# Fitting a minibinder to the helix and strand edge of a Longin domain

A phenylalanine projects from a helix at the heart of this site, and the starting binder surrounds it with phenylalanines of its own. The target is the FUZ/MON1/HPS1 first Longin domain-containing protein from Candidatus Heimdallarchaeota, and the binder has 70 residues. Nobody has measured binding here: every structure and outcome comes from a computational prediction.

Target sequence: MADDVFIIDSSGIPYYSRCFGGETCKMRPDHTLQTGFLAAIYAFSKESYGQQEIQTVIFSDLKLHFRVDNERDVIVVFTTPMSETDEEVKNQMDMTYGAFLEMYEDQIGRGYSEPAVFDGFDEVLYNLNVVKSKPMGMINLGEKVRGWKRLFKKYKHK

Starting binder: MIARLNRRERKRLKKYFKKAFERRPNNSDNDESRREFFKFFEFFIRAIESGKIYFKFKPNSKKKKKKKSS

Co-folded model of the target and the binder:
Amino acid sequence: MADDVFIIDSSGIPYYSRCFGGETCKMRPDHTLQTGFLAAIYAFSKESYGQQEIQTVIFSDLKLHFRVDNERDVIVVFTTPMSETDEEVKNQMDMTYGAFLEMYEDQIGRGYSEPAVFDGFDEVLYNLNVVKSKPMGMINLGEKVRGWKRLFKKYKHK
Amino acid sequence: MIARLNRRERKRLKKYFKKAFERRPNNSDNDESRREFFKFFEFFIRAIESGKIYFKFKPNSKKKKKKKSS
Repeated sequence: MADDVFIIDSSGIPYYSRCFGGETCKMRPDHTLQTGFLAAIYAFSKESYGQQEIQTVIFSDLKLHFRVDNERDVIVVFTTPMSETDEEVKNQMDMTYGAFLEMYEDQIGRGYSEPAVFDGFDEVLYNLNVVKSKPMGMINLGEKVRGWKRLFKKYKHK
Repeated sequence: MIARLNRRERKRLKKYFKKAFERRPNNSDNDESRREFFKFFEFFIRAIESGKIYFKFKPNSKKKKKKKSS
């Protein structure tokens, strides 16, 4: 089961970004700011190993699982502990992306979407047994919104 | 299938991470959030430099031959 779920484009623009709890979520003060680094990992991999598709990146005791749709320029990323098998996670990611396309295909490739557009997907992931509980990001929506508010507010003082 | 990064690859990955760090939203009214983001960036950089990053690629049944050594 995933601790975090990201669905982004190759530039790091998020369609969907949620922390569902677990050990890996503890290390991230702002979940949506991480998508730039995920995109950087993907871009590096594509440049360095372009004929091989990235599946997993392991650093320390954290696994990042990648499912890439090059046609639509969509990258699904799950974070898990080392104990989750790559095969089981791949199956979960396939189900997740299939459901995401069924619900939100019209949102893909249209530039920035409001994050709230995708809020209904949290329950879909729970019903698919991809995640254990409702997302921590939903509970802490104020922190996610605070990050976006900082992005769109002019920083003029100091 | 599993790649440990050599020195040149680690430098290149750090360059991609530095670009991502520079492009993040930097209009922040909250120094705490900026400090936490910088700590997160440093965590990745340290993992890269220590070699604690491994890349695994999908098995490809369409044989993409490595460069032959013979």

That central residue is target F37. The binder's first helix lies along target F37, A40 and F44, while its second covers target L33, F37 and F59. Binder residues 52 to 58 pair with the target's strand edge through backbone hydrogen bonds. Each trial mutates the best design so far, called the reference, and is compared with it.

## The second helix and the strand pairing

Trial 1, R34→K in the second helix, ranks about level with the reference and is not kept. Neither side chain holds a steady contact with the target, and the positive charge is conserved. Binder F43 loses its contact with target F59, at no apparent cost.

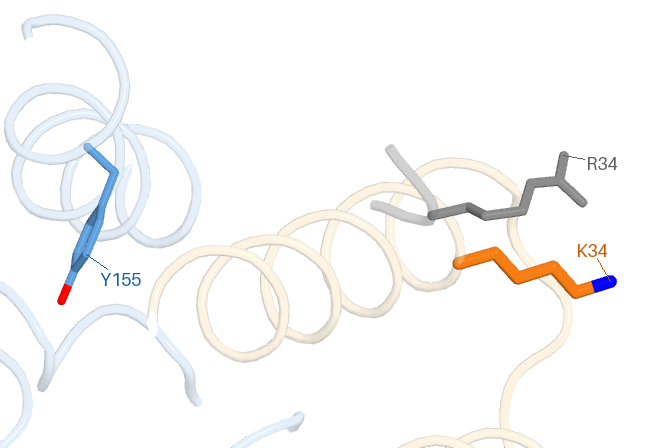
R34→K is shown with target Y155, with the old side chain in gray, the new one in orange and the target in blue. Throughout, dashed lines are the polar contacts of just the one model drawn; the text follows the consensus of the predictions, so the two can differ.

In trial 2, Y54→V on the pairing strand ranks higher and becomes the reference. Tyrosine and valine both lie against target I58 and hydrogen-bond to its backbone, so the contacts don't explain the gain. One possibility is that valine, being β-branched, favors the extended backbone that strand pairing needs.

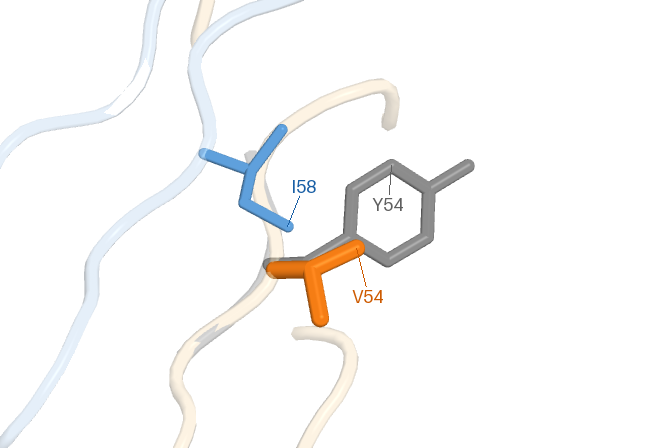
Y54→V is shown with target I58.

Trial 3 tries V54→I, and the ranking hardly moves. Isoleucine keeps the backbone bond to target I58 but no longer packs against that residue. It is also β-branched, which fits the idea that strand preference matters more here than packing. V54 stays.

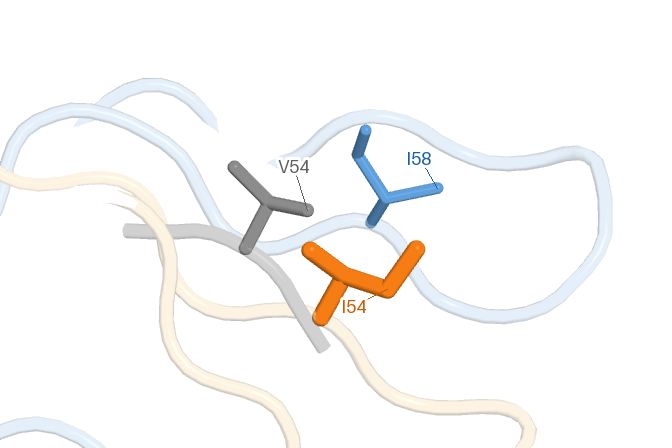
V54→I is shown with target I58.

Further along the strand, K56→I in trial 4 is predicted to bind about as well as the reference, which keeps its lysine. The salt bridge to target D86 disappears, while the backbone bonds to target Q55 and T56 and the packing against T56 survive. The charge pair therefore looks dispensable, at least with a good strand former in its place.

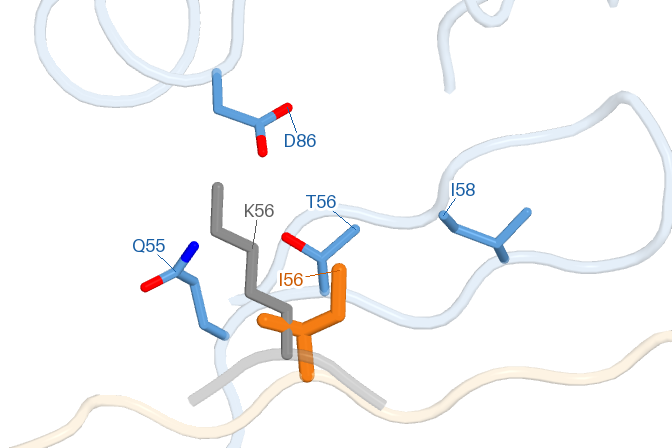
K56→I is shown with target Q55, T56, I58 and D86.

Trial 5 combines E32→L in the second helix with F55→E on the strand, and ranks far lower. In the reference, binder E32 has no steady partner, whereas F55 sits among target I41, F44, S45, I54 and V57. The variant cannot be placed reliably on the target. Forcing a carboxylate into that largely hydrophobic pocket is the likely problem, though neither mutation is tested alone.

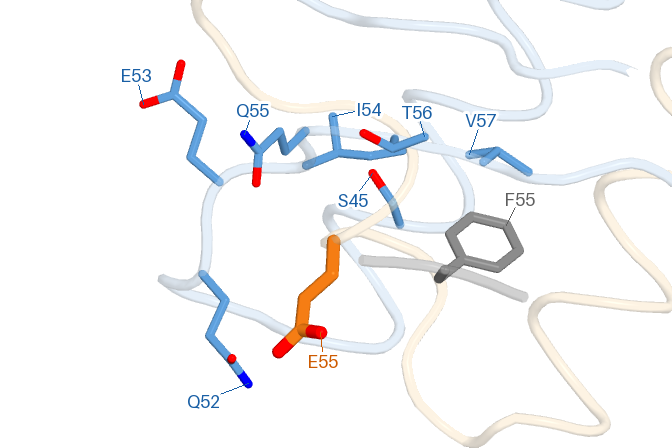
F55→E, with the variant laid onto the earlier pose, is shown with target S45 and Q52 through V57.

## The tail and the first helix

With K64→Y in the C-terminal tail, trial 6 leaves the ranking essentially unchanged and is set aside. Neither residue settles against the target, so the ring appears to have nothing to bury itself against. The backbone bond from binder K52 to target S60 drops out without an evident penalty.

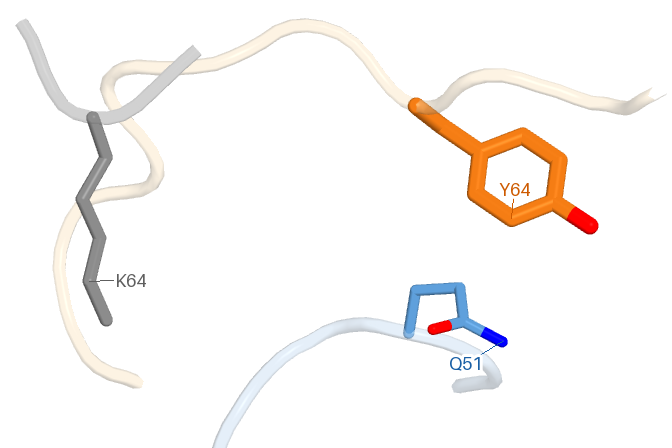
K64→Y is shown with target Q51, the old binder laid onto the new pose.

Trial 7 puts R12→N and L13→F into the first helix and is predicted to bind worse. Both positions still touch target F44, and the new ring also reaches target I41. However, the binder shifts, losing its F17 contact with target A40 and its K52 bond to target S60. The extra bulk may displace the helix, but losing the long arginine could matter too.

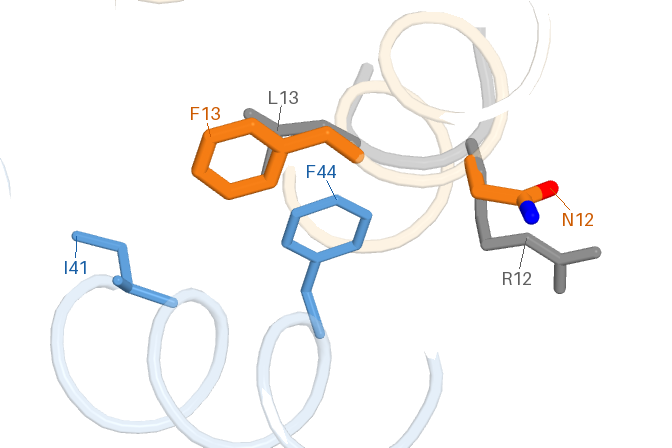
R12→N and L13→F are shown with target I41 and F44, the old binder laid onto the new pose.

## The strand backbone and the second helix

Pairing E32→V with K56→N, trial 8 ranks far lower. Binder position 32 remains free of steady contacts. N56 keeps the backbone bonds, but trades packing against target T56 for a hydrogen bond and loses the bridge to target D86. The pose moves, separating binder F17 from target I41, and binder A20 and F37 from target F37. Since isoleucine manages without the bridge, asparagine's weaker strand preference is a more plausible cause, although V32 may contribute.

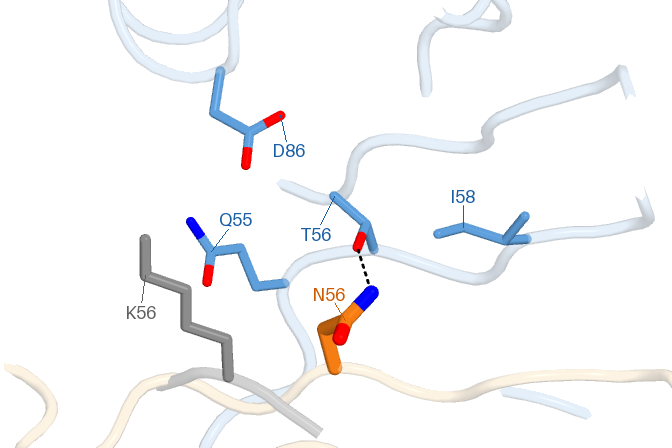
K56→N is shown with target Q55, T56, I58 and D86.

Trial 9 makes K56→P alone, and predicted binding is far worse. No dependable pose emerges to compare with the lysine's backbone bonds to target Q55 and T56. Proline lacks an amide hydrogen and constrains the backbone, so it probably disrupts the pairing itself.

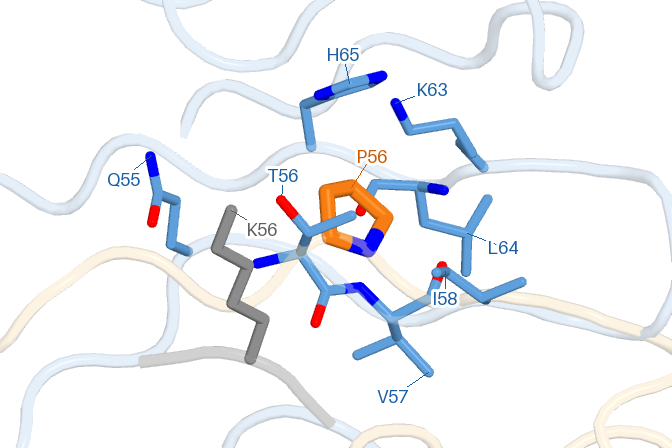
K56→P, with the variant laid onto the earlier pose, is shown with target Q55 through I58 and K63 through H65.

E32→V returns in trial 10 alongside F44→P, also in the second helix, and the design ranks lower. Binder P44 still meets target F37 and F59, and V32 now touches target L33. Other contacts appear, including binder F21 with target L33, while binder A20 leaves target F37. Proline may strain the helix enough to outweigh those additions, but its effect is not isolated.

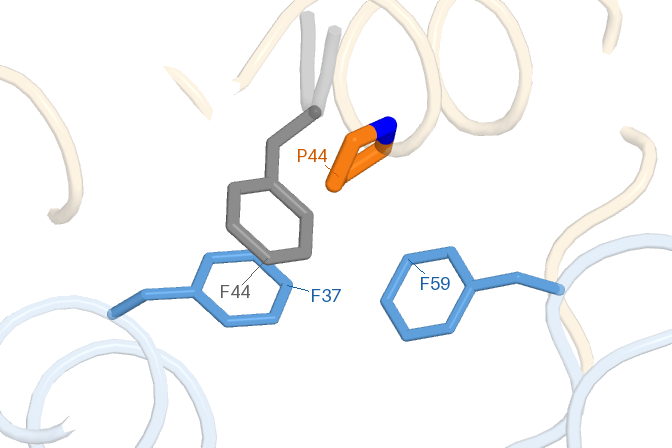
Binder F44→P is shown with target F37 and F59.

## The aromatic contacts around target F44 and Y49

Trial 11, R12→M with Y16→V in the first helix, ranks far below the reference. Binder Y16 spans target A40, A43, F44 and E47 and hydrogen-bonds to E47, whereas valine reaches only A40. M12 keeps target F44 and adds E47, yet the binder repositions and its K52 bond to target S60 is lost. The missing tyrosine seems the larger change, though the two mutations cannot be separated.

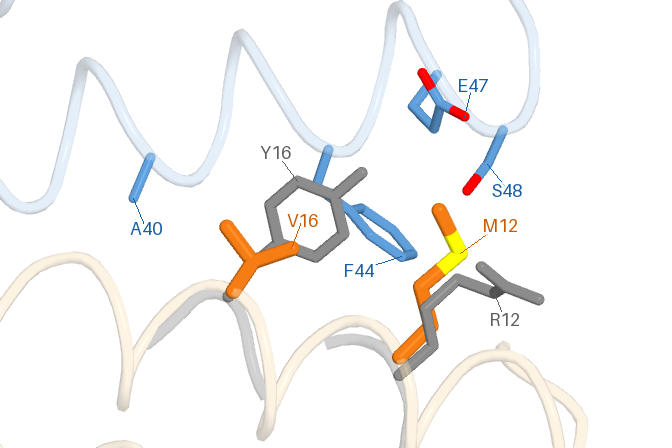
Y16→V and R12→M are shown with target A40, F44, E47 and S48, the old binder laid onto the new pose.

For trial 12, binder F44→I and the strand mutation F57→T together give worse predicted binding. I44 retains target F37 and F59. T57 retains target Y49, Q52, E53 and I54, and adds a hydrogen bond to Q52. Despite some new packing elsewhere, binder E9 loses its hydrogen bond to target Y49 and binder A20 loses target F37. Threonine may fill the space less well than a ring, or β-branched isoleucine may suit the helix poorly.

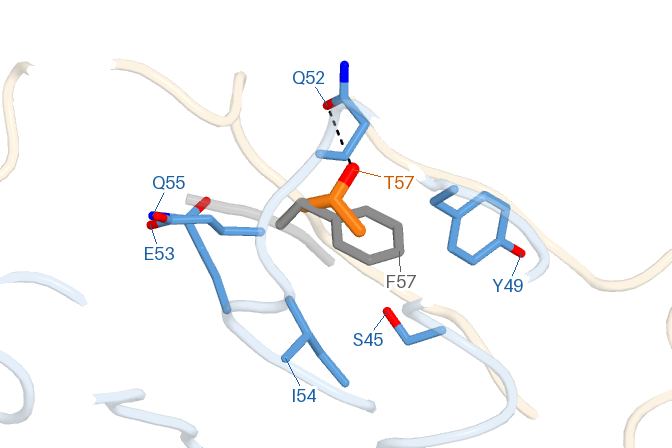
F57→T is shown with target S45, Y49 and Q52 through Q55, the old binder laid onto the new pose.

Trial 13 introduces E32→H and F55→W, and ranks lower. The histidine only grazes target K26, and tryptophan touches the same pocket residues as phenylalanine. The second helix gains some packing, but binder A3 parts from target Y49 and binder K52 loses its bond to target S60. The pocket may be a poor fit for the larger ring, with the histidine's share unknown.

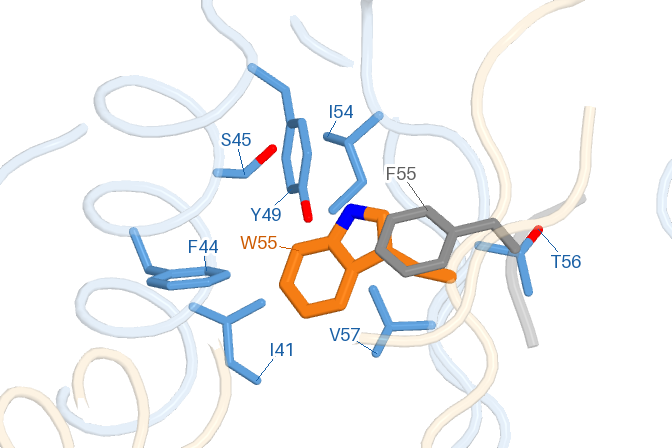
F55→W is shown with target I41, F44, S45, Y49, I54, T56 and V57.

## The helical faces and the surface around target F59

E32→D, on its own in trial 14, makes no real difference to the ranking and is not adopted. The shorter acid just brushes target D30, where glutamate has no steady contact, and binder F55 slips off target S45. Position 32 appears peripheral, at least while it stays acidic.

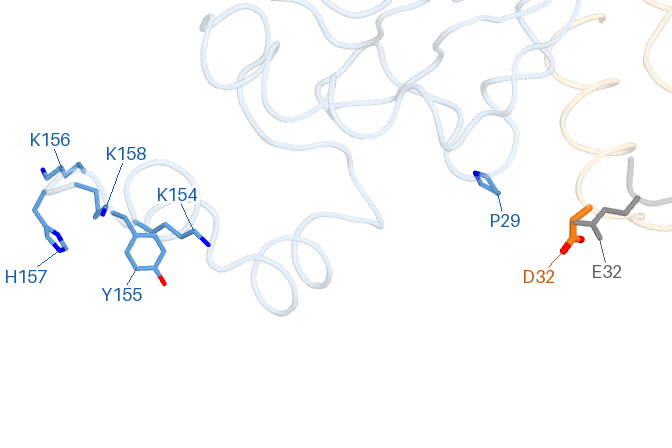
E32→D is shown with target P29 and K154 through K158.

Trial 15 joins F44→L in the binder's second helix with I53→V on its strand. It ranks far higher and becomes the reference. L44 still touches target F37 and F59, and V53 still touches target F59. What changes is their surroundings: binder L13 and F17 now reach target F59, and binder E9 packs against target Y49.

Trimming both side chains may let the first helix close in on target F59. Proline and isoleucine also shrink binder position 44, in designs that rank lower, so leucine's good fit to a helix could matter. Each comes with a different companion mutation, however, and neither L44 nor V53 can take the credit alone.

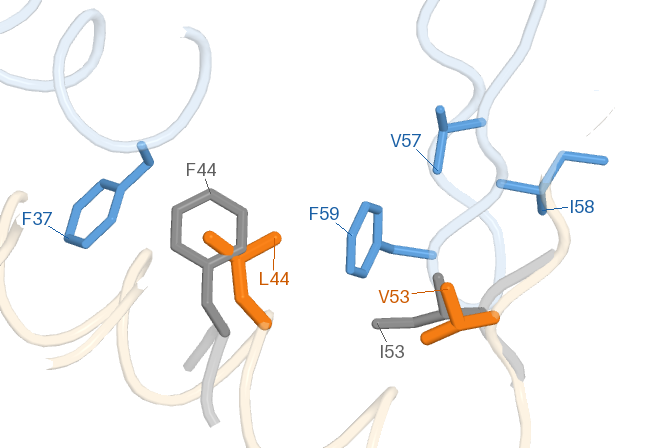
Binder I53→V and F44→L are shown with target F37, V57, I58 and F59.

In trial 16, E9→F in the first helix and F43→H in the second give a design predicted to bind worse. F9 lies against target F44, S48 and Y49 but gives up glutamate's hydrogen bond to Y49. Binder F43 covers target F59, S60 and L62 in the reference, while the more polar histidine finds no lasting contact. Binder F55 also loses target Y49. Either mutation could be responsible, and neither is kept.

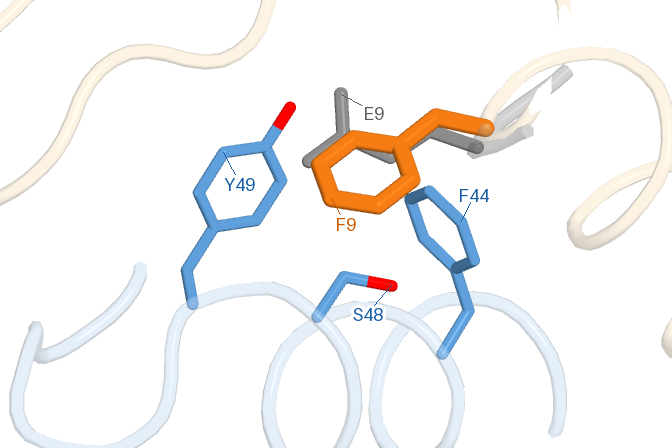
E9→F is shown with target F44, S48 and Y49, the old binder laid onto the new pose.

## The whole interface

The best design is the one from trial 15, which carries F44→L, I53→V and Y54→V. It ranks far higher than the start, and its interface is predicted with confidence.

Final binder: MIARLNRRERKRLKKYFKKAFERRPNNSDNDESRREFFKFFEFLIRAIESGKVVFKFKPNSKKKKKKKSS

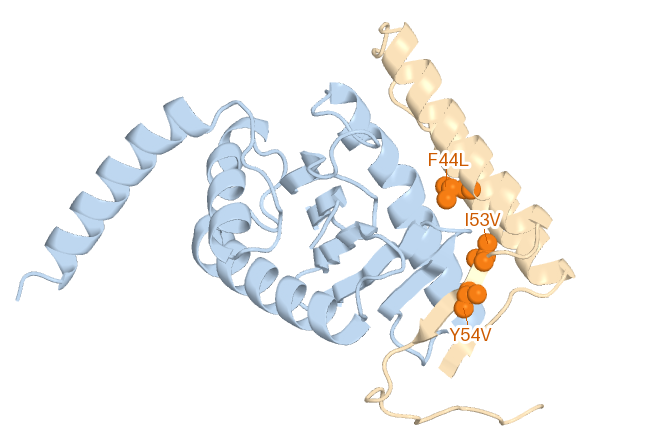
The final complex is shown with the target in pale blue, the binder in pale orange and the side chains that differ from the start as orange spheres.

The predictions favor a binder that pairs with the target's edge from E53 to S60 while covering the neighboring hydrophobic surface. On the binder's strand, that means valine or isoleucine at 54, lysine or isoleucine at 56, and phenylalanine at 55 for the pocket lined by target I41, F44, I54 and V57.

Around target F37 and F59, they favor binder F17, F37, F40, F41 and F43 together with the smaller aliphatic pair L44 and V53. Toward target E47 and Y49, they favor keeping binder Y16 and E9, which both pack and hydrogen-bond, along with the ring of F57. Much of this rests on modelled contacts and paired mutations.

The predictions argue against proline in the pairing strand and, less directly, against proline in the second helix, charge or extra bulk at binder position 55, and a small residue at 16. The swaps at binder positions 34 and 64 offer no predicted gain, and added contacts alone are a poor guide, since several designs acquire them and still rank lower.